An arginine on one helix of a probable UDP-N-acetyl-D-mannosaminuronic acid transferase from Gammaproteobacteria marks the site studied here. The binder is an antibody Fv whose loops meet that helix and the adjoining target loop.

Target: MAGADLWEALMARAGQNGTPVFLVGGKPEVLAQTEAKLRAQWRVNIVGSQDGYFTPEQRQALFERIHASGAQIVTVAMGSPKQEIFMRDCRKTHPDALYMGVGGTYDVFTGHVKRAPKIWQNLGLEWLYRLLSQPSRITRQLRLLRYLRWHYTGNL

Starting design: VH: EVQLLESGGGLVQPGGSLRLSCAASGFTLSYYIMSWVRQAPGKGLELVSDINLKSLGSATYYSDSVKDRFTISRDDSKNTLYLQMNSLRAEDTAVYYCTVEPREYEYYWGQGTLVTVSS VL: DIQLTQSPSSLSASVGDRVTITCRASQSINNRGNSILHWYQQKPGKAPKLLIYRASYLASGVPSRFSGSGSGTDFTLTISSLQPEDFATYYCQHNASRPFTFGGGTKVEIK

A model of the two together, with the target as the first chain:
């Protein structure tokens, strides 16, 4: 699964570098399991989290909490278009972070959604397997990478 | 609601064995690092053992004071953590807590179970 | 293993006093600007209760008279105005690496 593989690689690098990460979205239990696995596997510096069950009235307070956290990476698992709207609006309050919409990635990472066949996982090539198997995903991944580059380099 | 309930403590003679249980509710314990922490009477807190997530191979840790005598394990079907304690010594007398940290700001402790090792 | 040394081991104080407890680590517990150092309160016969996480963040439901500060190797728990319910033993604990360890504790007693 190409999106999940990209996110996992980003989290592993964030753990190596101590980069502060804020996680948004998912069901409460899945989010908690995601946090626990990220800390256990890569010692990821998780400076905050929020499941996907907040009201529109609570959104601005959440943006301020993300800003106060000092997060440099914000990942959002709310599905399209909700996650893109969230990221657009959150950036108005907290512009100095890399934003990544990740859809169902927390469910994949925690094992609630199946991954690529074992041979690809054992070689660390799960992202490549998904990319080669689903050409339309290549287009989505290229747009995501362009979007991440824009945000990370400040060209927005 | 997350809850942890320890059991299995009691009085045992030196050299004896005891198995502690920690029944977990409100979460699936195999997704988290689970730990046993003990506190001898009038003393501080000491990590005894922990066990890693199932998805990361369930790797275990033991403090030097209990290595080769204690075994941590879990039963996922019962959502229960265990501590098998063999070759017990007087210095193992303590209240034993199981603990979990689902998030850095959410540490949960059981009520503790007393183990007394005395002739 | 990272050892935590708390000071003092005990203290006597009156209601309303400002109390400061220190915790020193044998090596830095810095995760790139984050100190994974927690403070617990324990009353007799009870399991420890989380007060402060990551050196300075107040846990849910904990009164604002509790605060934490510090980074690297030196950390402080402060109670700005001691209340009757604050007489307890306080522990620092790190989870910067496996295994996690605890400080020796600080008993806060009524003067």

All structures and binding outcomes here are computed, not measured. Numbering runs sequentially along each chain. Binder residues are marked heavy or light, and the rest belong to the target. Each trial is compared with the baseline, the best design so far.

Problem: Is predicted binding weaker or stronger with heavy Tyr32His, Ile33Phe and Leu56Val plus light Asn95Ser?

Solution: Much weaker, with no reliable pose. In the baseline, heavy Tyr32 lies against target Ala32, Gln33 and Ala36, while heavy Ile33 and Leu56 cover target Ala40. Reshaping them together may spoil the fit to the helix.

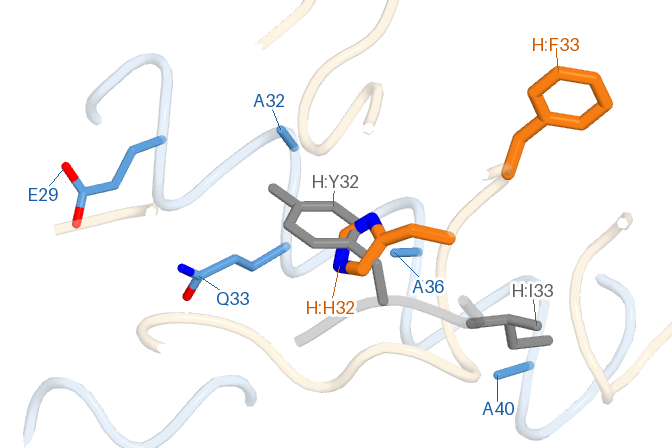
Heavy Tyr32His and Ile33Phe near target Ala32, Gln33, Ala36 and Ala40, with old side chains gray, new ones orange and target residues blue. These views use one predicted model apiece and draw its polar contacts as dashes; some don't hold up in repeat predictions, and the text doesn't count them.

Problem: Is the variant with heavy Tyr31Asp and Tyr32Asp plus light Asn34Ile and Arg54Ile expected to outperform the baseline?

Solution: No, it underperforms badly, and its placement is uncertain. Small, charged aspartates probably cannot replace the rings resting on target Gln33. Light Arg54, which hydrogen-bonds to the target Ile46 backbone, also goes.

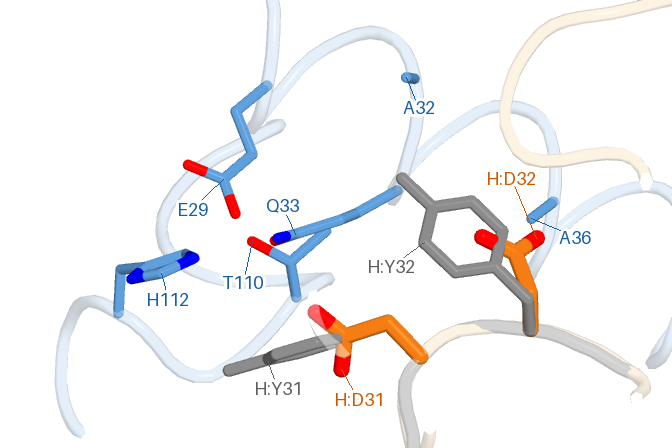
Heavy Tyr31Asp and Tyr32Asp, overlaid on the baseline pose, near target Ala32, Gln33 and Ala36.

Problem: Do heavy Glu101Tyr and light Asn31Trp and Ala96Tyr favour or disfavour predicted binding?

Solution: They strongly disfavour it. In the baseline, heavy Glu101 makes a backbone hydrogen bond with target Arg39, and both light residues bond with target Arg43. Without a dependable pose, the contacts cannot show which new ring is troublesome.

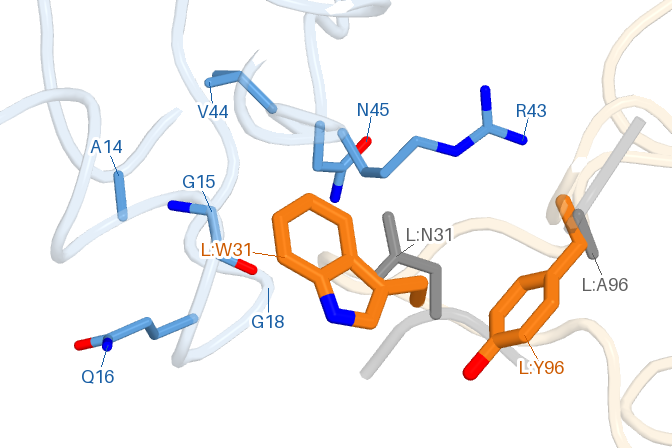
Light Asn31Trp and Ala96Tyr, overlaid on the baseline pose, near target Gln16, Arg43 and Asn45.

Problem: Comment on whether heavy Glu104Asp with light Arg32Tyr, Asn95Leu and Ala96Gly favours or disfavours modelled binding.

Solution: The set disfavours it greatly, yielding no trustworthy complex. Shortening heavy Glu104 may cost its packing on target Arg39, and glycine may loosen the light loop whose backbone holds target Arg43.

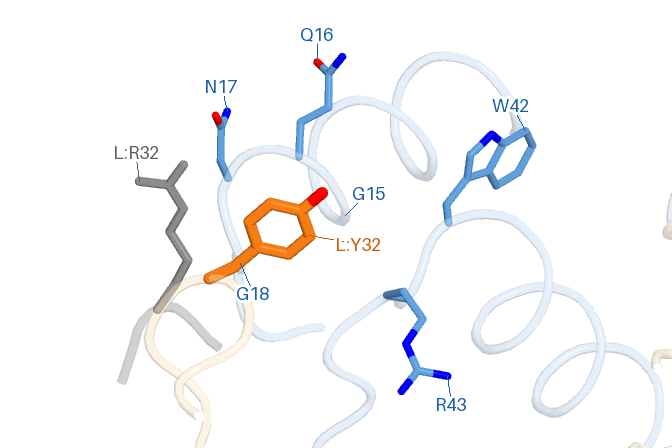
Light Arg32Tyr, overlaid on the baseline pose, near target Gln16, Asn17 and Gly18.

Problem: Weaker or stronger in prediction: the binder with heavy Ser55Trp and Glu101Asp plus light Asn34Ser?

Solution: Far weaker, and not convincingly docked. Heavy Ser55 only grazes target Lys37, so tryptophan adds untested bulk there. The other edits shorten residues that meet target Arg39 and Asn45, perhaps reducing their reach.

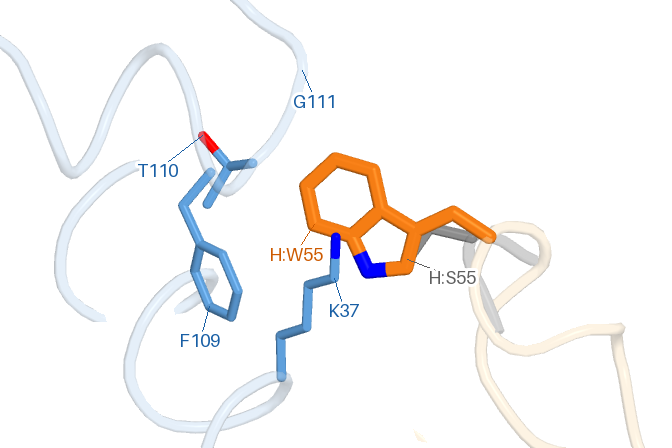
Heavy Ser55Trp, overlaid on the baseline pose, near target Lys37 and Thr110.

Problem: Should heavy Tyr31Phe and Asn52Asp with light Arg54Gly outperform the baseline in the model?

Solution: No, they fall far short, leaving the pose unresolved. Phenylalanine keeps the ring that meets target Gln33, but aspartate puts charge near the nonpolar target Ala40, and glycine has no side chain to reach target Ile46. Either could contribute.

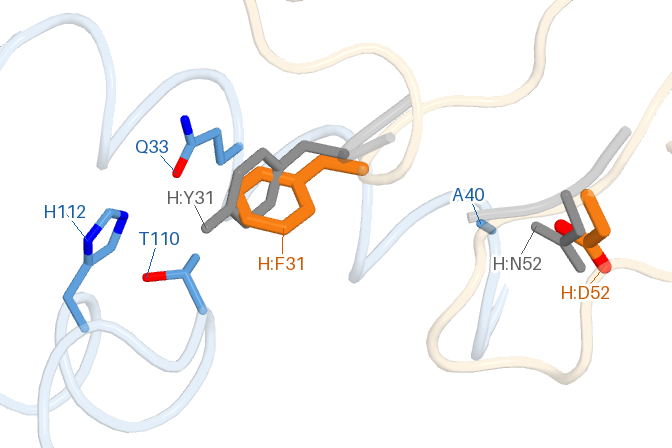
Heavy Tyr31Phe and Asn52Asp, overlaid on the baseline pose, near target Gln33 and Ala40.

Problem: Are heavy Tyr31Ile, Tyr32Asn and Leu56Ile predicted to favour binding or disfavour it?

Solution: They disfavour it sharply, and no credible pose emerges. Both rings leave the helix, and isoleucine branches earlier than leucine, which may fit less well among target Lys37, Ala40 and Gln41.

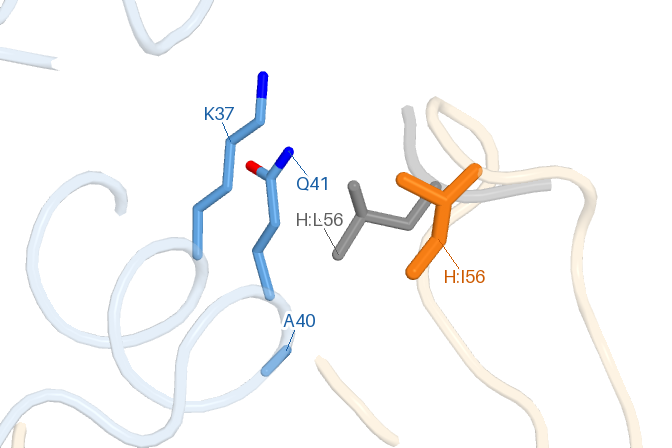
Heavy Leu56Ile, overlaid on the baseline pose, near target Lys37, Ala40 and Gln41.

Problem: How do heavy Glu104Ser and light Arg32Asn and Asn95Val bear on computed binding?

Solution: They disfavour it by a wide margin, with uncertain docking. Heavy Glu104 rests on target Arg39, and light Arg32 reaches target Gln16, Asn17 and Gly18. Shrinking both plausibly removes support from separate parts of the site.

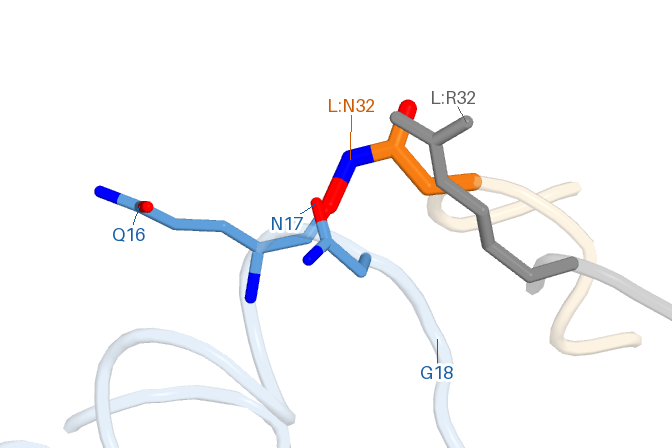
Light Arg32Asn near target Gln16, Asn17 and Gly18.

Problem: Is binding expected to be weaker or stronger with heavy Tyr31Phe, Leu56Ser and Glu104Ser plus light Ala96Gly?

Solution: Much weaker, without a dependable complex. Serines offer little surface to replace the packing of heavy Leu56 and Glu104 along the target helix, a likely cost that these combined edits cannot isolate.

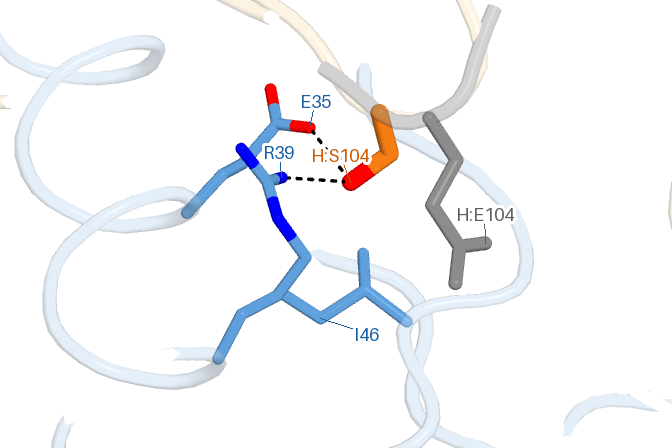
Heavy Glu104Ser near target Glu35, Arg39 and Ile46.

Problem: Does the variant with heavy Tyr32Phe and light Arg54Lys, Asn95Lys and Ser97Asp outperform the baseline in predicted binding?

Solution: No, they perform about alike, and the baseline stays. Heavy Phe32 still covers target Ala32, Gln33 and Ala36, suggesting the hydroxyl is dispensable. Light Asp97 gains a salt bridge to target Arg43. This may be offset because both lysines lose their predecessors' hydrogen bonds and heavy Arg103 stops packing on target Glu35.

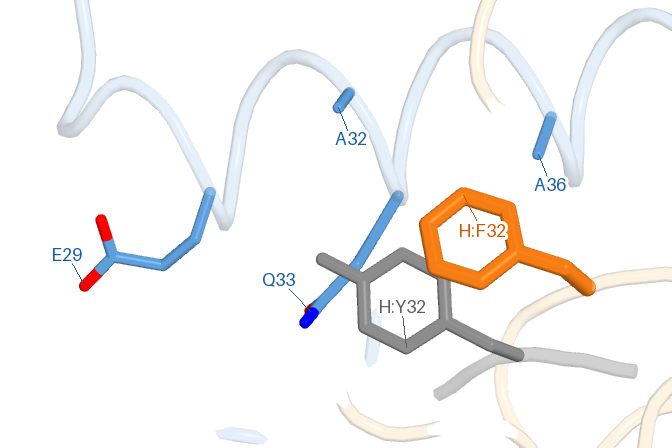
Heavy Tyr32Phe near target Ala32, Gln33 and Ala36.

Problem: Do heavy Tyr31Asp and Pro102Asp with light Ser97Asn favour or disfavour modelled binding?

Solution: They disfavour it markedly, and the pose is unreliable. The ring on target Gln33 disappears, and another acid enters the already acidic heavy CDR3 loop, whose backbone bonds to target Arg39. Lost packing or excess charge might be responsible.

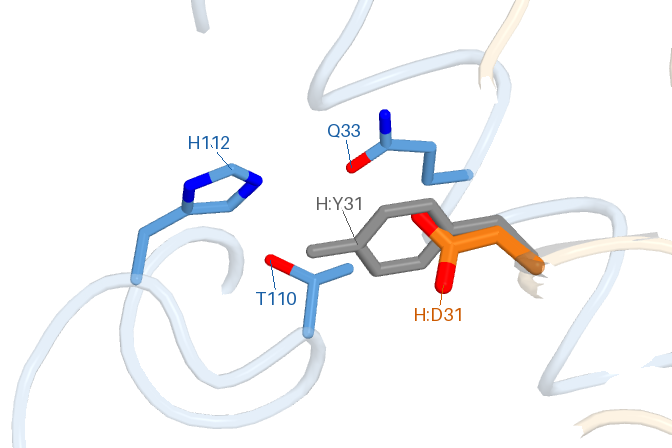
Heavy Tyr31Asp, overlaid on the baseline pose, near target Gln33, Thr110 and His112.

Problem: What do heavy Pro102Ile and light Asn31Trp and Arg32Tyr mean for predicted binding?

Solution: They favour it, and this becomes the baseline. Heavy Ile102 keeps the backbone bond to target Arg39. Light Trp31 trades a hydrogen bond for packing on target Gln16 and Arg43, while light Tyr32 preserves the arginine's contacts.

Heavy Glu101 gains a salt bridge to target Arg39 and heavy Arg103 a hydrogen bond to target Ser49, though some packing on target Glu35 and Asn45 is lost. Removing proline may let the loop adjust. Both light edits appeared in losing sets, so context matters.

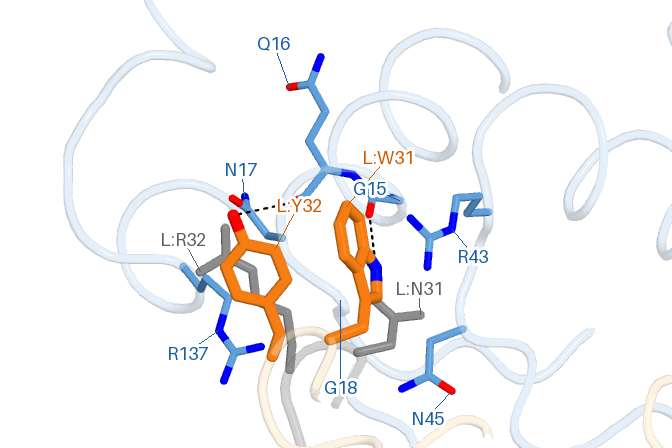
Light Arg32Tyr and Asn31Trp near target Gln16, Asn17, Gly18 and Arg43.

Problem: Weaker or stronger, as computed: the binder with light Trp31Asn, Gly33Asn, Ala96Tyr and Pro99His?

Solution: Stronger, and these edits carry forward. The restored light Asn31 packs on target Asn45 and makes a backbone bond with it. Light Tyr96 merely brushes target Arg43, losing the bond there, and light Asn33 and His99 make no lasting contact.

The benefit may be indirect. Heavy Glu104 gains a salt bridge to target Arg39 and a backbone bond with target Glu35, although the glutamates' like charges now sit close. Packing by heavy Tyr32 on target Ala32 and light Tyr32 on target Asn17 lapses.

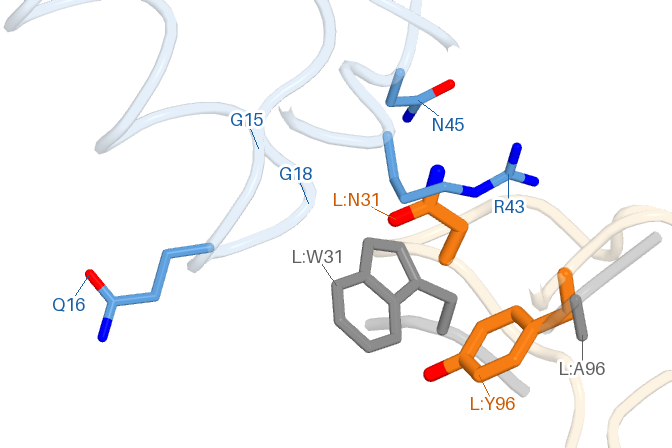
Light Trp31Asn and Ala96Tyr near target Gln16, Arg43 and Asn45.

Problem: Are heavy Ile102Arg and Glu104Tyr with light Tyr32Thr predicted to outperform the baseline?

Solution: Yes, and they form the new baseline. Heavy Tyr104 gives up the salt bridge but keeps the backbone bond to target Glu35 and lies across target Ile46, Val47 and Gly48. A neutral ring probably suits this nonpolar stretch while relieving repulsion from target Glu35.

Heavy Arg102 retains the backbone bond to target Arg39, heavy Arg103 adds one to the target Ser49 backbone, and heavy Tyr32 regains target Ala32. Light Thr32 gives up contacts with target Pro20 and Gln72.

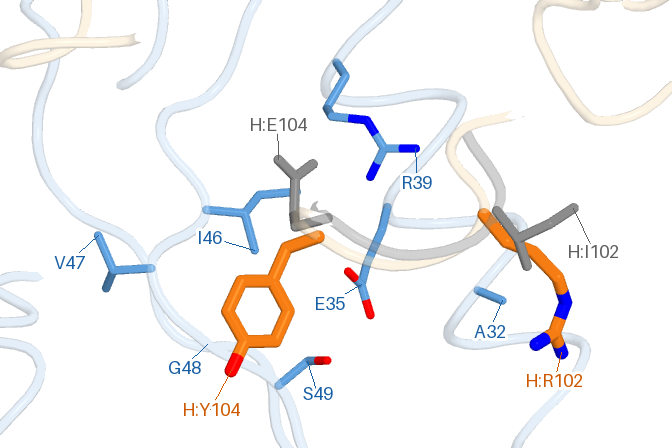
Heavy Glu104Tyr and Ile102Arg near target Glu35, Arg39, Ile46, Val47 and Gly48.

Problem: Should heavy Tyr32Gln and Tyr104Asp with light Tyr96His and Ser97Asp favour or disfavour binding in the model?

Solution: They disfavour it severely, and no convincing pose remains. The rings covering target Ala36 and Val47 both go, and aspartate would return negative charge near target Glu35, probably without glutamate's reach.

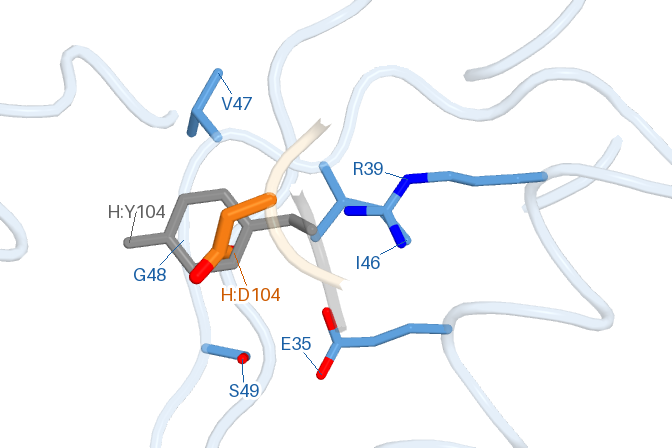
Heavy Tyr104Asp near target Glu35, Arg39, Ile46 and Val47.

Problem: Comment on whether heavy Thr28Val and Arg102Met with light Asn33Thr favour or disfavour expected binding.

Solution: They disfavour it greatly, and the binder shifts. Heavy Met102 keeps the backbone bond to target Arg39, but heavy Glu101 loses its own, and heavy Tyr32 slips off target Ala32 and Gln33. New contacts, including a salt bridge from heavy Glu101 to target Arg43, apparently fail to compensate. What triggers the shift is unclear.

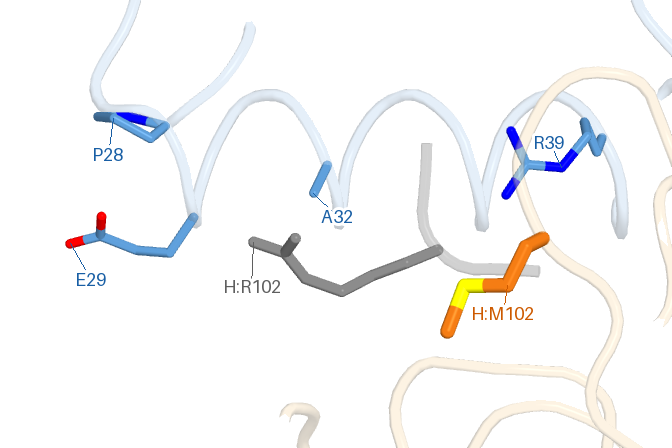
Heavy Arg102Met near target Glu29, Ala32 and Arg39.

Problem: Is predicted binding weaker or stronger with heavy Tyr31Arg and Tyr105Phe plus light Asn33Tyr and Arg54Met?

Solution: Far weaker, with no settled placement. The edits replace the ring on target Gln33 and the arginine now resting on target Val47, and add bulk near target Asn45. Any of these could disturb the fit.

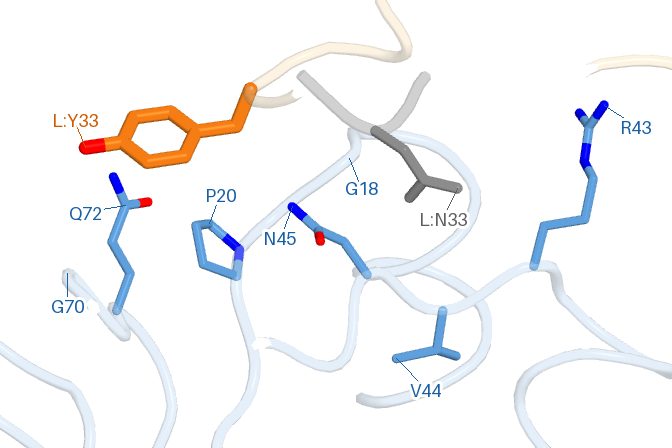
Light Asn33Tyr, overlaid on the baseline pose, near target Gly18, Arg43 and Asn45.

The best design carries heavy Pro102Arg and Glu104Tyr with light Arg32Thr, Gly33Asn, Ala96Tyr and Pro99His. It is predicted to bind far better than the start, through a confidently modelled interface.

Final design: VH: EVQLLESGGGLVQPGGSLRLSCAASGFTLSYYIMSWVRQAPGKGLELVSDINLKSLGSATYYSDSVKDRFTISRDDSKNTLYLQMNSLRAEDTAVYYCTVERRYYEYYWGQGTLVTVSS VL: DIQLTQSPSSLSASVGDRVTITCRASQSINNTNNSILHWYQQKPGKAPKLLIYRASYLASGVPSRFSGSGSGTDFTLTISSLQPEDFATYYCQHNYSRHFTFGGGTKVEIK

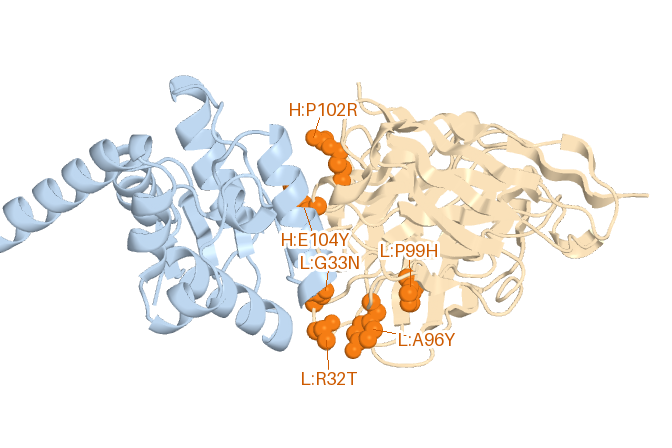
The final complex, target pale blue and binder pale orange, with side chains changed from the start as orange spheres.

The predictions favour an interface carried mainly by the heavy chain, though grouped edits make individual preferences tentative. On the target helix, they favour tyrosine at heavy 31 against Gln33, an aromatic ring at heavy 32 over Ala32 and Ala36, and aliphatic heavy Ile33, Leu53 and Leu56 around Lys37 and Ala40.

Target Arg39 takes backbone bonds from heavy 101 and 102 and a salt bridge from heavy Glu101. Heavy Arg103 pairs with target Glu35 and Ser49, heavy Tyr104 covers target Ile46 to Gly48, and light Arg54 rests on target Val47.

The light CDR1 and CDR3 contacts appear more negotiable. The predictions argue against sets that strip the heavy CDR1 rings, alter heavy Leu56 or Glu101, or put a short polar side chain at heavy 104.